# Reading the interface between a minibinder and ChaB

The surface this binder covers on ChaB, a cation transport regulator from Cyanobacteriota, is mostly helical, with a largely nonpolar middle and polar or charged side chains around the rim. The 84-residue minibinder lies across it with helices 1 and 3. All structures and changes in binding described here are computed, and none is measured experimentally.

Target sequence: MTDVRHRIQEKATMLTLENLPQDVKESLPQEAQRMYLAAYNSFLENSKDEQAAARVAWQTIEMNEHYTRGEDGKWHRRKPEEDGGAGDKALGVAPQS

Starting binder: SPELELSKRLVALATNAIIILIKKIKKALKKGLTEKQVKKILKKTIKKFVKKHAGDLSKDNKAEVSKFAFMFGVVIFRYMKARQ

This is the structural model for those sequences.
């Protein structure tokens, strides 16, 4: 009944794509924002600590080899030829753009 | 759009996998396992999860879910270990 709404509104509020922190929205491409959201909410359910959830979510993005931080301070997905794992090895003779 | 719905599903699958991984990480920490041992547990657990819950996905999408869940598991392990 109405009690569930009260609990959802208490302390450890899960994030949505709409209420992501502004620095996340400004710094990360949309795919990484979705990954941040999943990591944040999953860890928050366990830890009940919003600051720790944010830290863990950021570290997960930072460790992902598909993303890198540009000179503008924003994160972007690596180009396929710069991605050390998948692009180069899979093609062997792939043309460059 | 189909692309948006696929993206939402990949995130949901990763989230569900992560919940299972946290339980395994907590047990591993109590046993004093090394990060190398934990990585093996994460890989096995993720492989079982993807086979059970994401078998209909393409190989690329399975790889994306698996990679995200694995990296998150390593971050969680390191975070929790530092706070023992």
């Amino acid at each position: 009944m109405t009690d569930v709404r009260h609990r959802i509104q208490e302390k450890a509020t899960m994030l949505t794509l709409e209420n992501l922190p502004q620095d996340v929205k400004e710094s990360l491409p949309q795919e990484a924002q979705r990954m941040y959201l999943a990591a944040y909410n999953s860890f928050l359910e366990n830890s009940k600590d919003e600051q720790a959830a944010a830290r863990v979510a950021w570290q997960t993005i930072e460790m992902n080899e598909h993303y890198t931080r540009g000179e503008d301070g924003k994160w972007h997905r690596r180009k396929p030829e710069e991605d050390g794992g998948a692009g180069d090895k899979a093609l062997g003779v792939a043309p460059q753009s | 759009s189909p692309e948006l719905e696929l993206s939402k599903r990949l995130v949901a699958l990763a989230t569900n996998a992560i919940i299972i991984l946290i339980k395994k990480i907590k047990k591993a920490l109590k046993k004093g396992l090394t990060e190398k041992q934990v990585k093996k547990i994460l890989k096995k657990t993720i492989k079982k999860f993807v086979k059970k819950h994401a078998g209909d996905l393409s190989k690329d999408n399975k790889a994306e879910v698996s990679k995200f869940a694995f990296m998150f598991g390593v971050v969680i392990f390191r975070y929790m270990k530092a706070r023992q």

At the start, binder helix 1 runs past target R34, A38, S42 and N46. Helix 3 sets F68, M71, F72, V75, I76 and Y79 against a patch that includes target M35, F43, V56 and M63. Each variant is made from the current lead, the best design so far, and compared with it. Mutations always refer to the binder.

## Helix 2 and the tip of helix 3

What does H53N do on helix 2?

Result: Predicted binding is about the same, and the starting design remains the current lead. Neither histidine nor asparagine keeps a steady contact with ChaB, which probably explains the indifference.

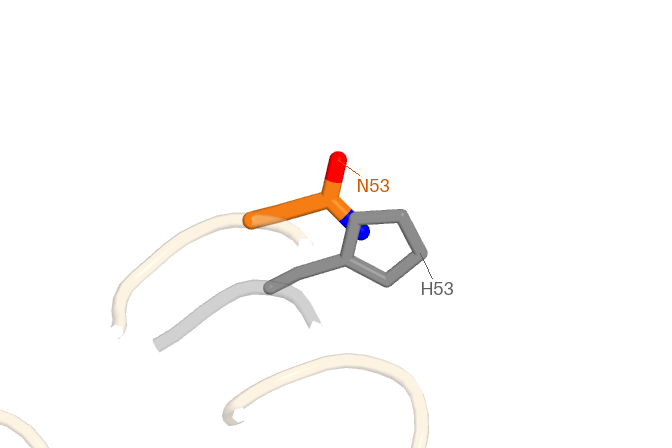
H53N, with the old side chain gray and the new one orange; target residues, blue in close-ups, are too distant to appear here. Throughout, dashed lines are the polar contacts of just the one model drawn; the text follows the consensus of the predictions, so the two can differ.

How does the charge reversal R83E, at the end of helix 3, fare?

Result: The prediction hardly moves, so R83 stays. Glutamate removes a positive charge from beside target R55 but finds no lasting partner. Binder M71 and V74 gain contacts with target N64 and M63, respectively, without evident benefit.

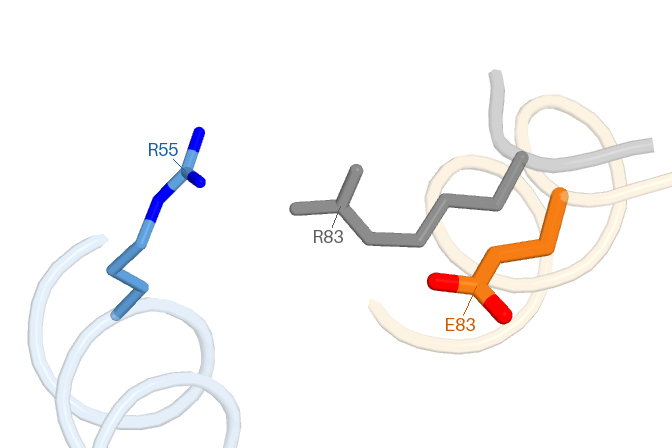
R83E beside target R55.

## Along the contact faces of both helices

What happens when T15L puts a larger, nonpolar side chain on helix 1?

Result: The variant is predicted to bind more weakly and is set aside. Binder T15 only grazes target A38 and S42. Leucine may fit poorly in this partly polar spot, but the variant cannot be placed reliably, so its contacts are unknown.

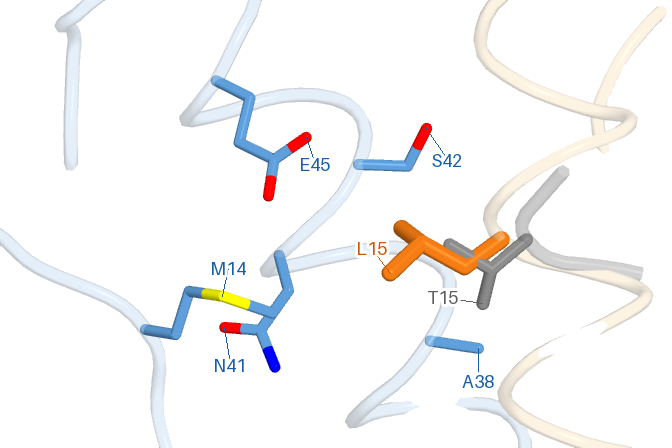
T15L with target A38, N41, S42 and E45.

How does helix 3 respond to Y79V?

Result: The modelled interface deteriorates, and Y79 is kept. The tyrosine rests against target F43, A52 and V56. There is no dependable pose for the variant, but valine is plausibly too short to cover that nonpolar patch.

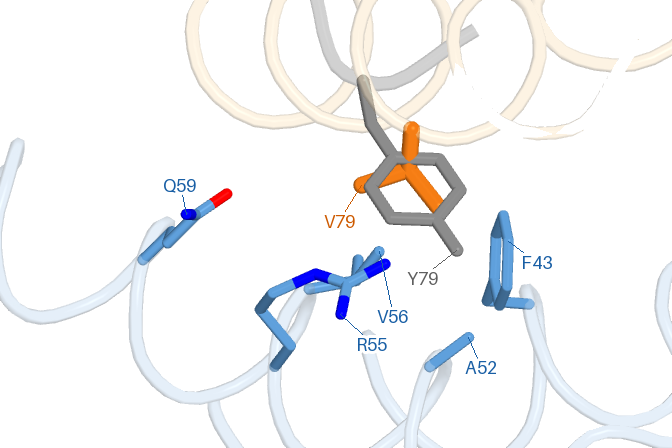
Y79V among target F43, A52, R55, V56 and Q59.

What about F68T, which also trades a ring on helix 3 for a small branched side chain?

Result: This variant comes out ahead in the prediction and becomes the current lead. Phenylalanine contacts target M35, A38 and T60, whereas threonine keeps only M35. The binder shifts, bringing its L10 against target R34, I18 against A38 and E64 against E31. The bulky ring may have kept the rest of the binder from settling.

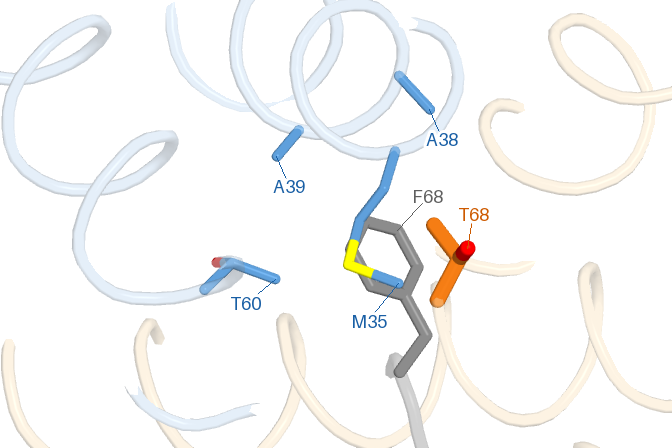
F68T with target M35, A38, A39 and T60.

## Around target E31, R34 and R77

What follows from making S7Q and V11D together on helix 1?

Result: The pair is expected to reduce affinity and is dropped. In the current lead, S7 hydrogen-bonds to target R34, and V11 nestles against target R34, L37 and A38. Burying aspartate's charge there could be costly, but the new pose is uncertain and this variant cannot separate the mutations.

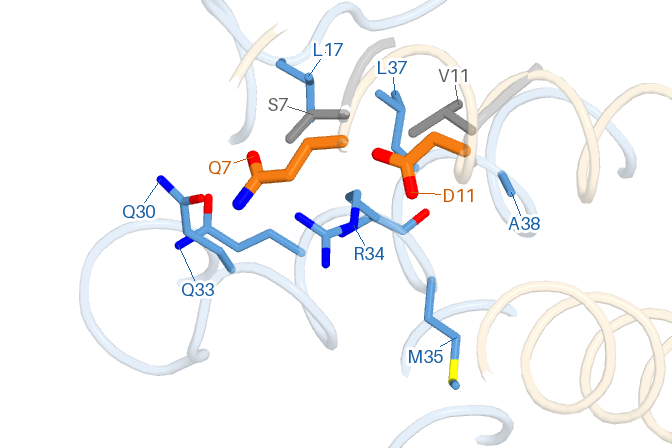
S7Q and V11D laid onto the earlier design's pose, near target L17, R34, L37 and A38.

Does the charge reversal K67E on helix 3 make a difference?

Result: Predicted binding is far stronger, and K67E is carried forward. Lysine lies against target M35 and H66, with its positive charge close to target R77. Glutamate forms a salt bridge with that arginine, so turning repulsion into attraction is the likely reason.

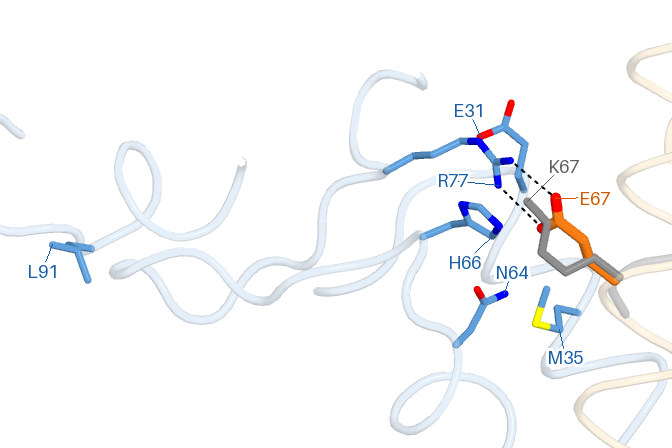
K67E with target M35, N64, H66 and R77.

What does E64N do by removing a negative charge one turn away?

Result: The modelled interface deteriorates sharply, so E64 stays. Although the glutamate sits near the like charge of target E31, it also makes a salt bridge to target R34. Asparagine hydrogen-bonds to E31 but gives up that bridge. The pose shifts, and binder E67 trades its bridge to target R77 for a hydrogen bond to H66. The lost charge pairs probably outweigh any relief from repulsion.

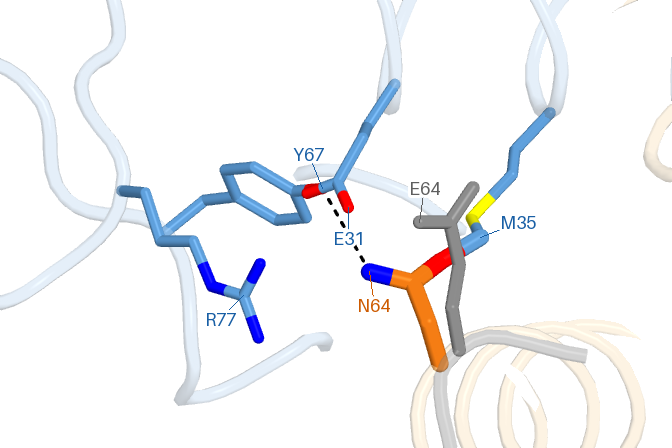
E64N near target E31, M35, Y67 and R77, with the old binder laid onto the new pose.

How does E64H fare when combined with T68F, which restores the original ring?

Result: The variant falls far behind in the prediction, and neither mutation is kept. Histidine hydrogen-bonds to target E31 and Y67 but lacks the salt bridge to R34, while phenylalanine reaches target M35, T60 and I61. The binder moves, pulling its L10 off target R34 and its V11 off L37 and A38. New local contacts seem not to repay those losses, though each mutation's share is unknown.

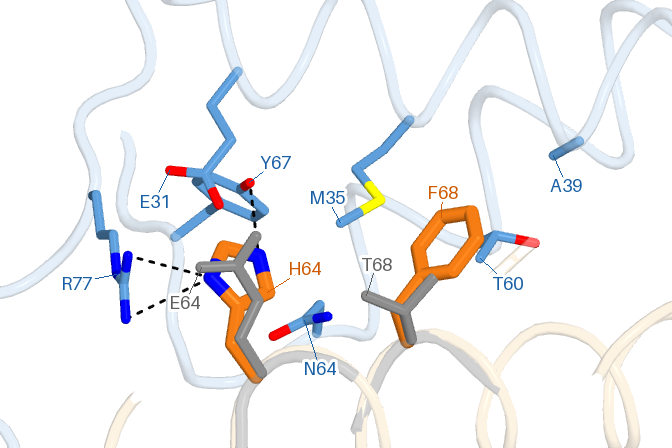
E64H and T68F near target E31, M35, T60 and Y67, with the old binder laid onto the new pose.

## Around target F43, N46 and V56

What comes of moving bulk along helix 3 with F72A and M80W?

Result: The modelled interface improves greatly, and both mutations join the current lead. Binder F72 contacts target A39, F43 and V56, of which alanine retains only A39. Where methionine has no steady partner, tryptophan meets target F43 and N46. On helix 1, T15 and I19 gain contacts with target N41 and S42, while V11 loses A38. Covering F43 from a new position may seat the helices better, but neither mutation can be credited alone.

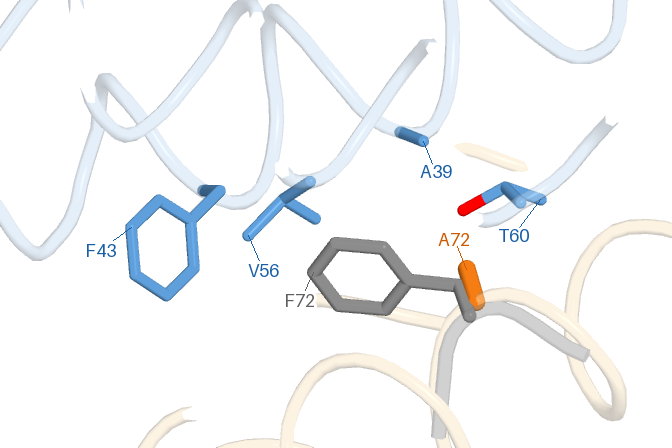
F72A with target A39, F43, V56 and T60.

What is the effect of I22S on helix 1?

Result: Expected affinity is essentially unchanged, and I22 remains. Isoleucine leans on target N46, which serine only brushes. Binder I76 and R78 also lose their contacts with target V56 and M63, apparently at little cost.

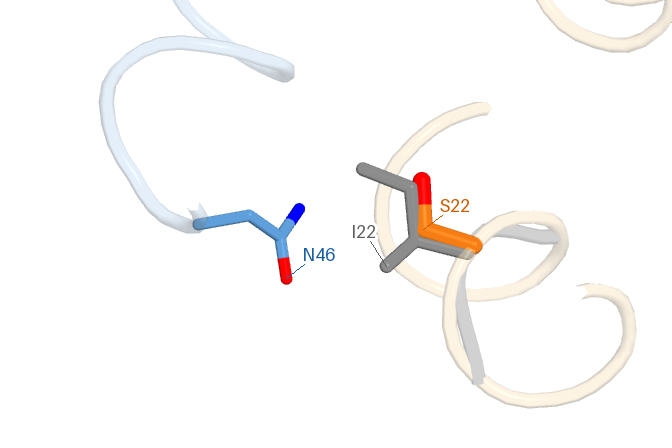
I22S beside target N46, with the old binder laid onto the new pose.

How does V75S, a polar replacement on helix 3, compare?

Result: It comes out about level in the prediction and is not adopted. Valine sits against target V56 and Q59. Serine instead hydrogen-bonds to the backbone of V56 and to Q59 and T60. These bonds may just offset the lost nonpolar contact and the cost of taking a hydroxyl out of water.

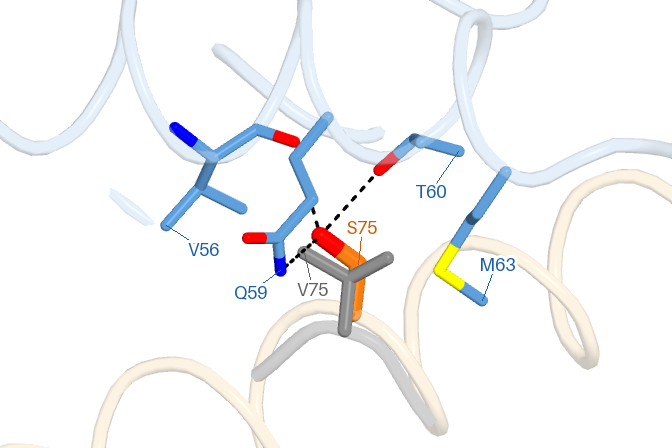
V75S with target V56, Q59, T60 and M63.

## Helix 1, from target L17 to E45

What does S7Q do alone?

Result: Predicted binding holds steady, so S7 stays. Glutamine preserves the hydrogen bond to target R34 and also lies along that side chain. This points to V11D as the likelier culprit in the earlier pair, although the current lead has changed since then.

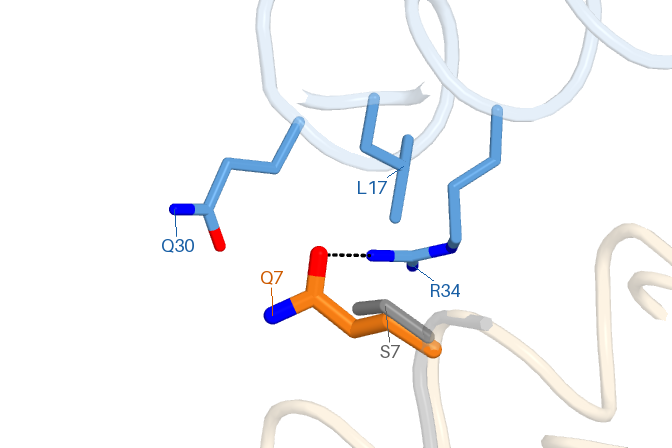
S7Q with target L17, Q30 and R34.

What happens when T15H introduces a polar ring?

Result: The modelled interface is neither better nor worse, and T15 is retained. Histidine keeps threonine's contacts with target N41 and S42 and adds a hydrogen bond to E45, while binder A72 loses touch with target A39. Given leucine's earlier setback, polarity may matter more than size here, though leucine was tried in a different background.

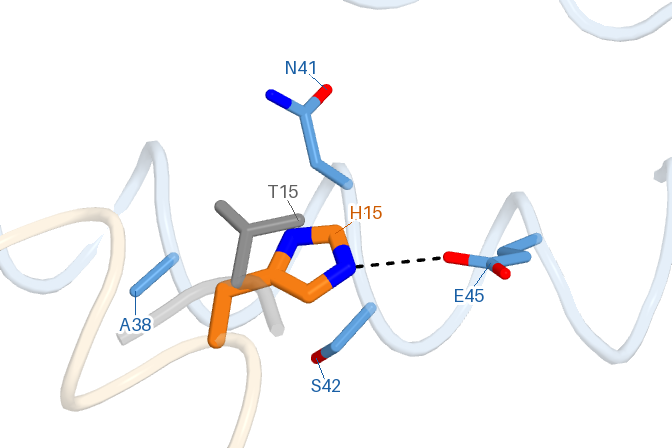
T15H with target A38, N41, S42 and E45.

Does the extra methyl group of S7T matter?

Result: No real change in affinity is expected, and the current lead stands. Threonine exchanges serine's hydrogen bond to target R34 for close contact with L17 and R34, suggesting that this bond is replaceable.

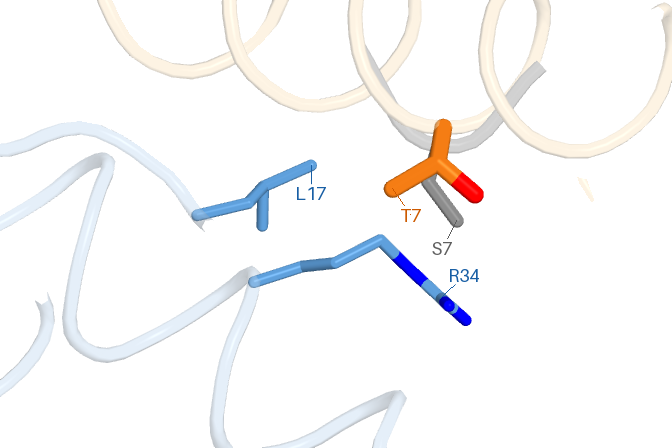
S7T beside target L17 and R34.

How does K8I, which swaps a charge for a nonpolar side chain, turn out?

Result: The variant is predicted to bind about as tightly, and K8 stays. Lysine skims target L17 and E18, and isoleucine skims only L17, so neither seems to contribute much.

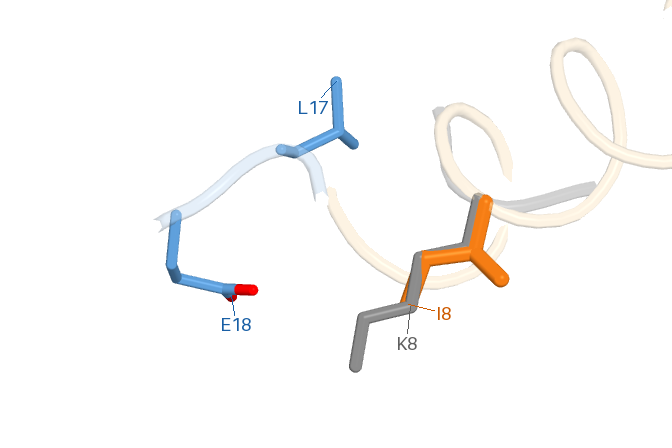
K8I near target L17 and E18.

What if L4F accompanies S7T?

Result: The prediction is roughly a tie, and neither mutation is taken up. Leucine's glancing contact with target L17 and E18 gives way to a phenylalanine with no consistent partner. Threonine again meets target L17 and R34, while binder L10 slips off R34. The added ring appears to lie outside the useful interface.

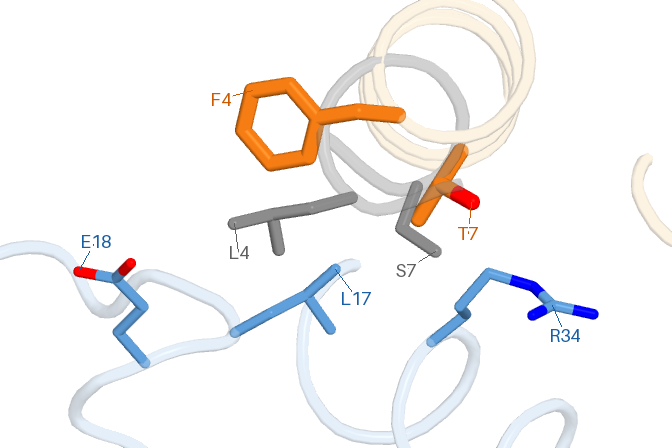
L4F and S7T with target L17, E18 and R34.

What does a positive charge bring in I19R?

Result: Predicted affinity stays much the same, so I19 is kept. Isoleucine contacts target S42, whereas arginine forms a salt bridge with target E45, and binder T15 loses its contact with target N41. The bridge may simply balance what is given up.

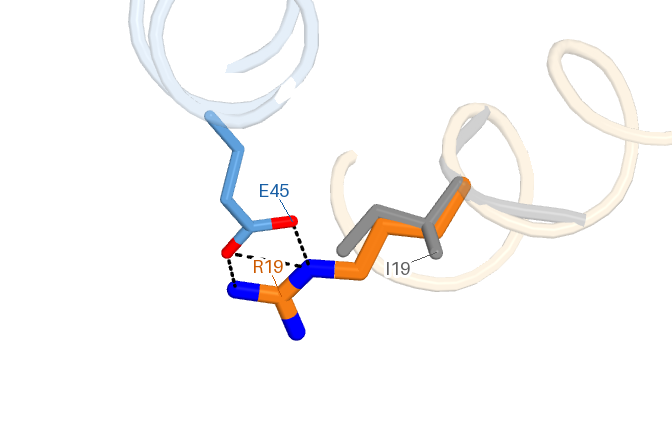
I19R beside target E45, with the old binder laid onto the new pose.

## The whole interface

The best design overall carries K67E, F68T, F72A and M80W, and is predicted to bind far more tightly than the start.

Final binder: SPELELSKRLVALATNAIIILIKKIKKALKKGLTEKQVKKILKKTIKKFVKKHAGDLSKDNKAEVSETAFMAGVVIFRYWKARQ

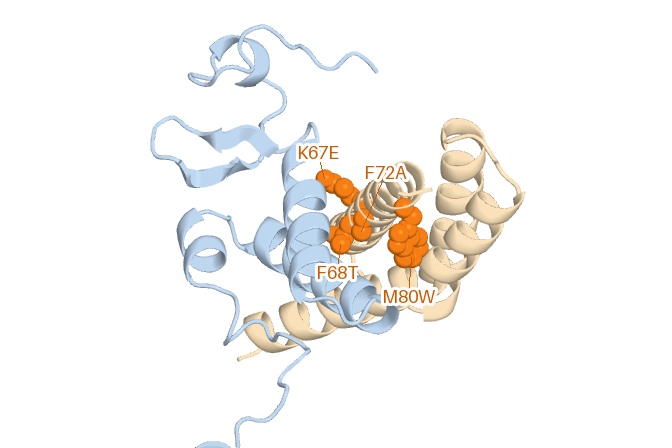
The final complex, with ChaB pale blue, the binder pale orange and the side chains that differ from the start as orange spheres.

On helix 3, the predictions favor glutamates at binder positions 64 and 67, paired with target R34 and R77. They favor a small side chain at 68 against target M35, and a large aromatic at 79 over target F43, A52 and V56. Alanine at 72 and tryptophan at 80 are supported as a pair, with the tryptophan covering target F43 and N46.

On helix 1, the modelled interface appears to prefer a nonpolar residue at 11, beside target R34 and L37, and threonine or histidine at 15. Binder positions 4, 7, 8, 19, 22, 53, 75 and 83 tolerate the replacements tried, and extra hydrogen bonds or salt bridges there bring no clear predicted gain.

The predictions argue against a positive charge beside target R77, removing the negative charge at binder position 64, placing phenylalanine at 68 or leucine at 15, shrinking Y79 to valine and, less certainly, putting aspartate at 11.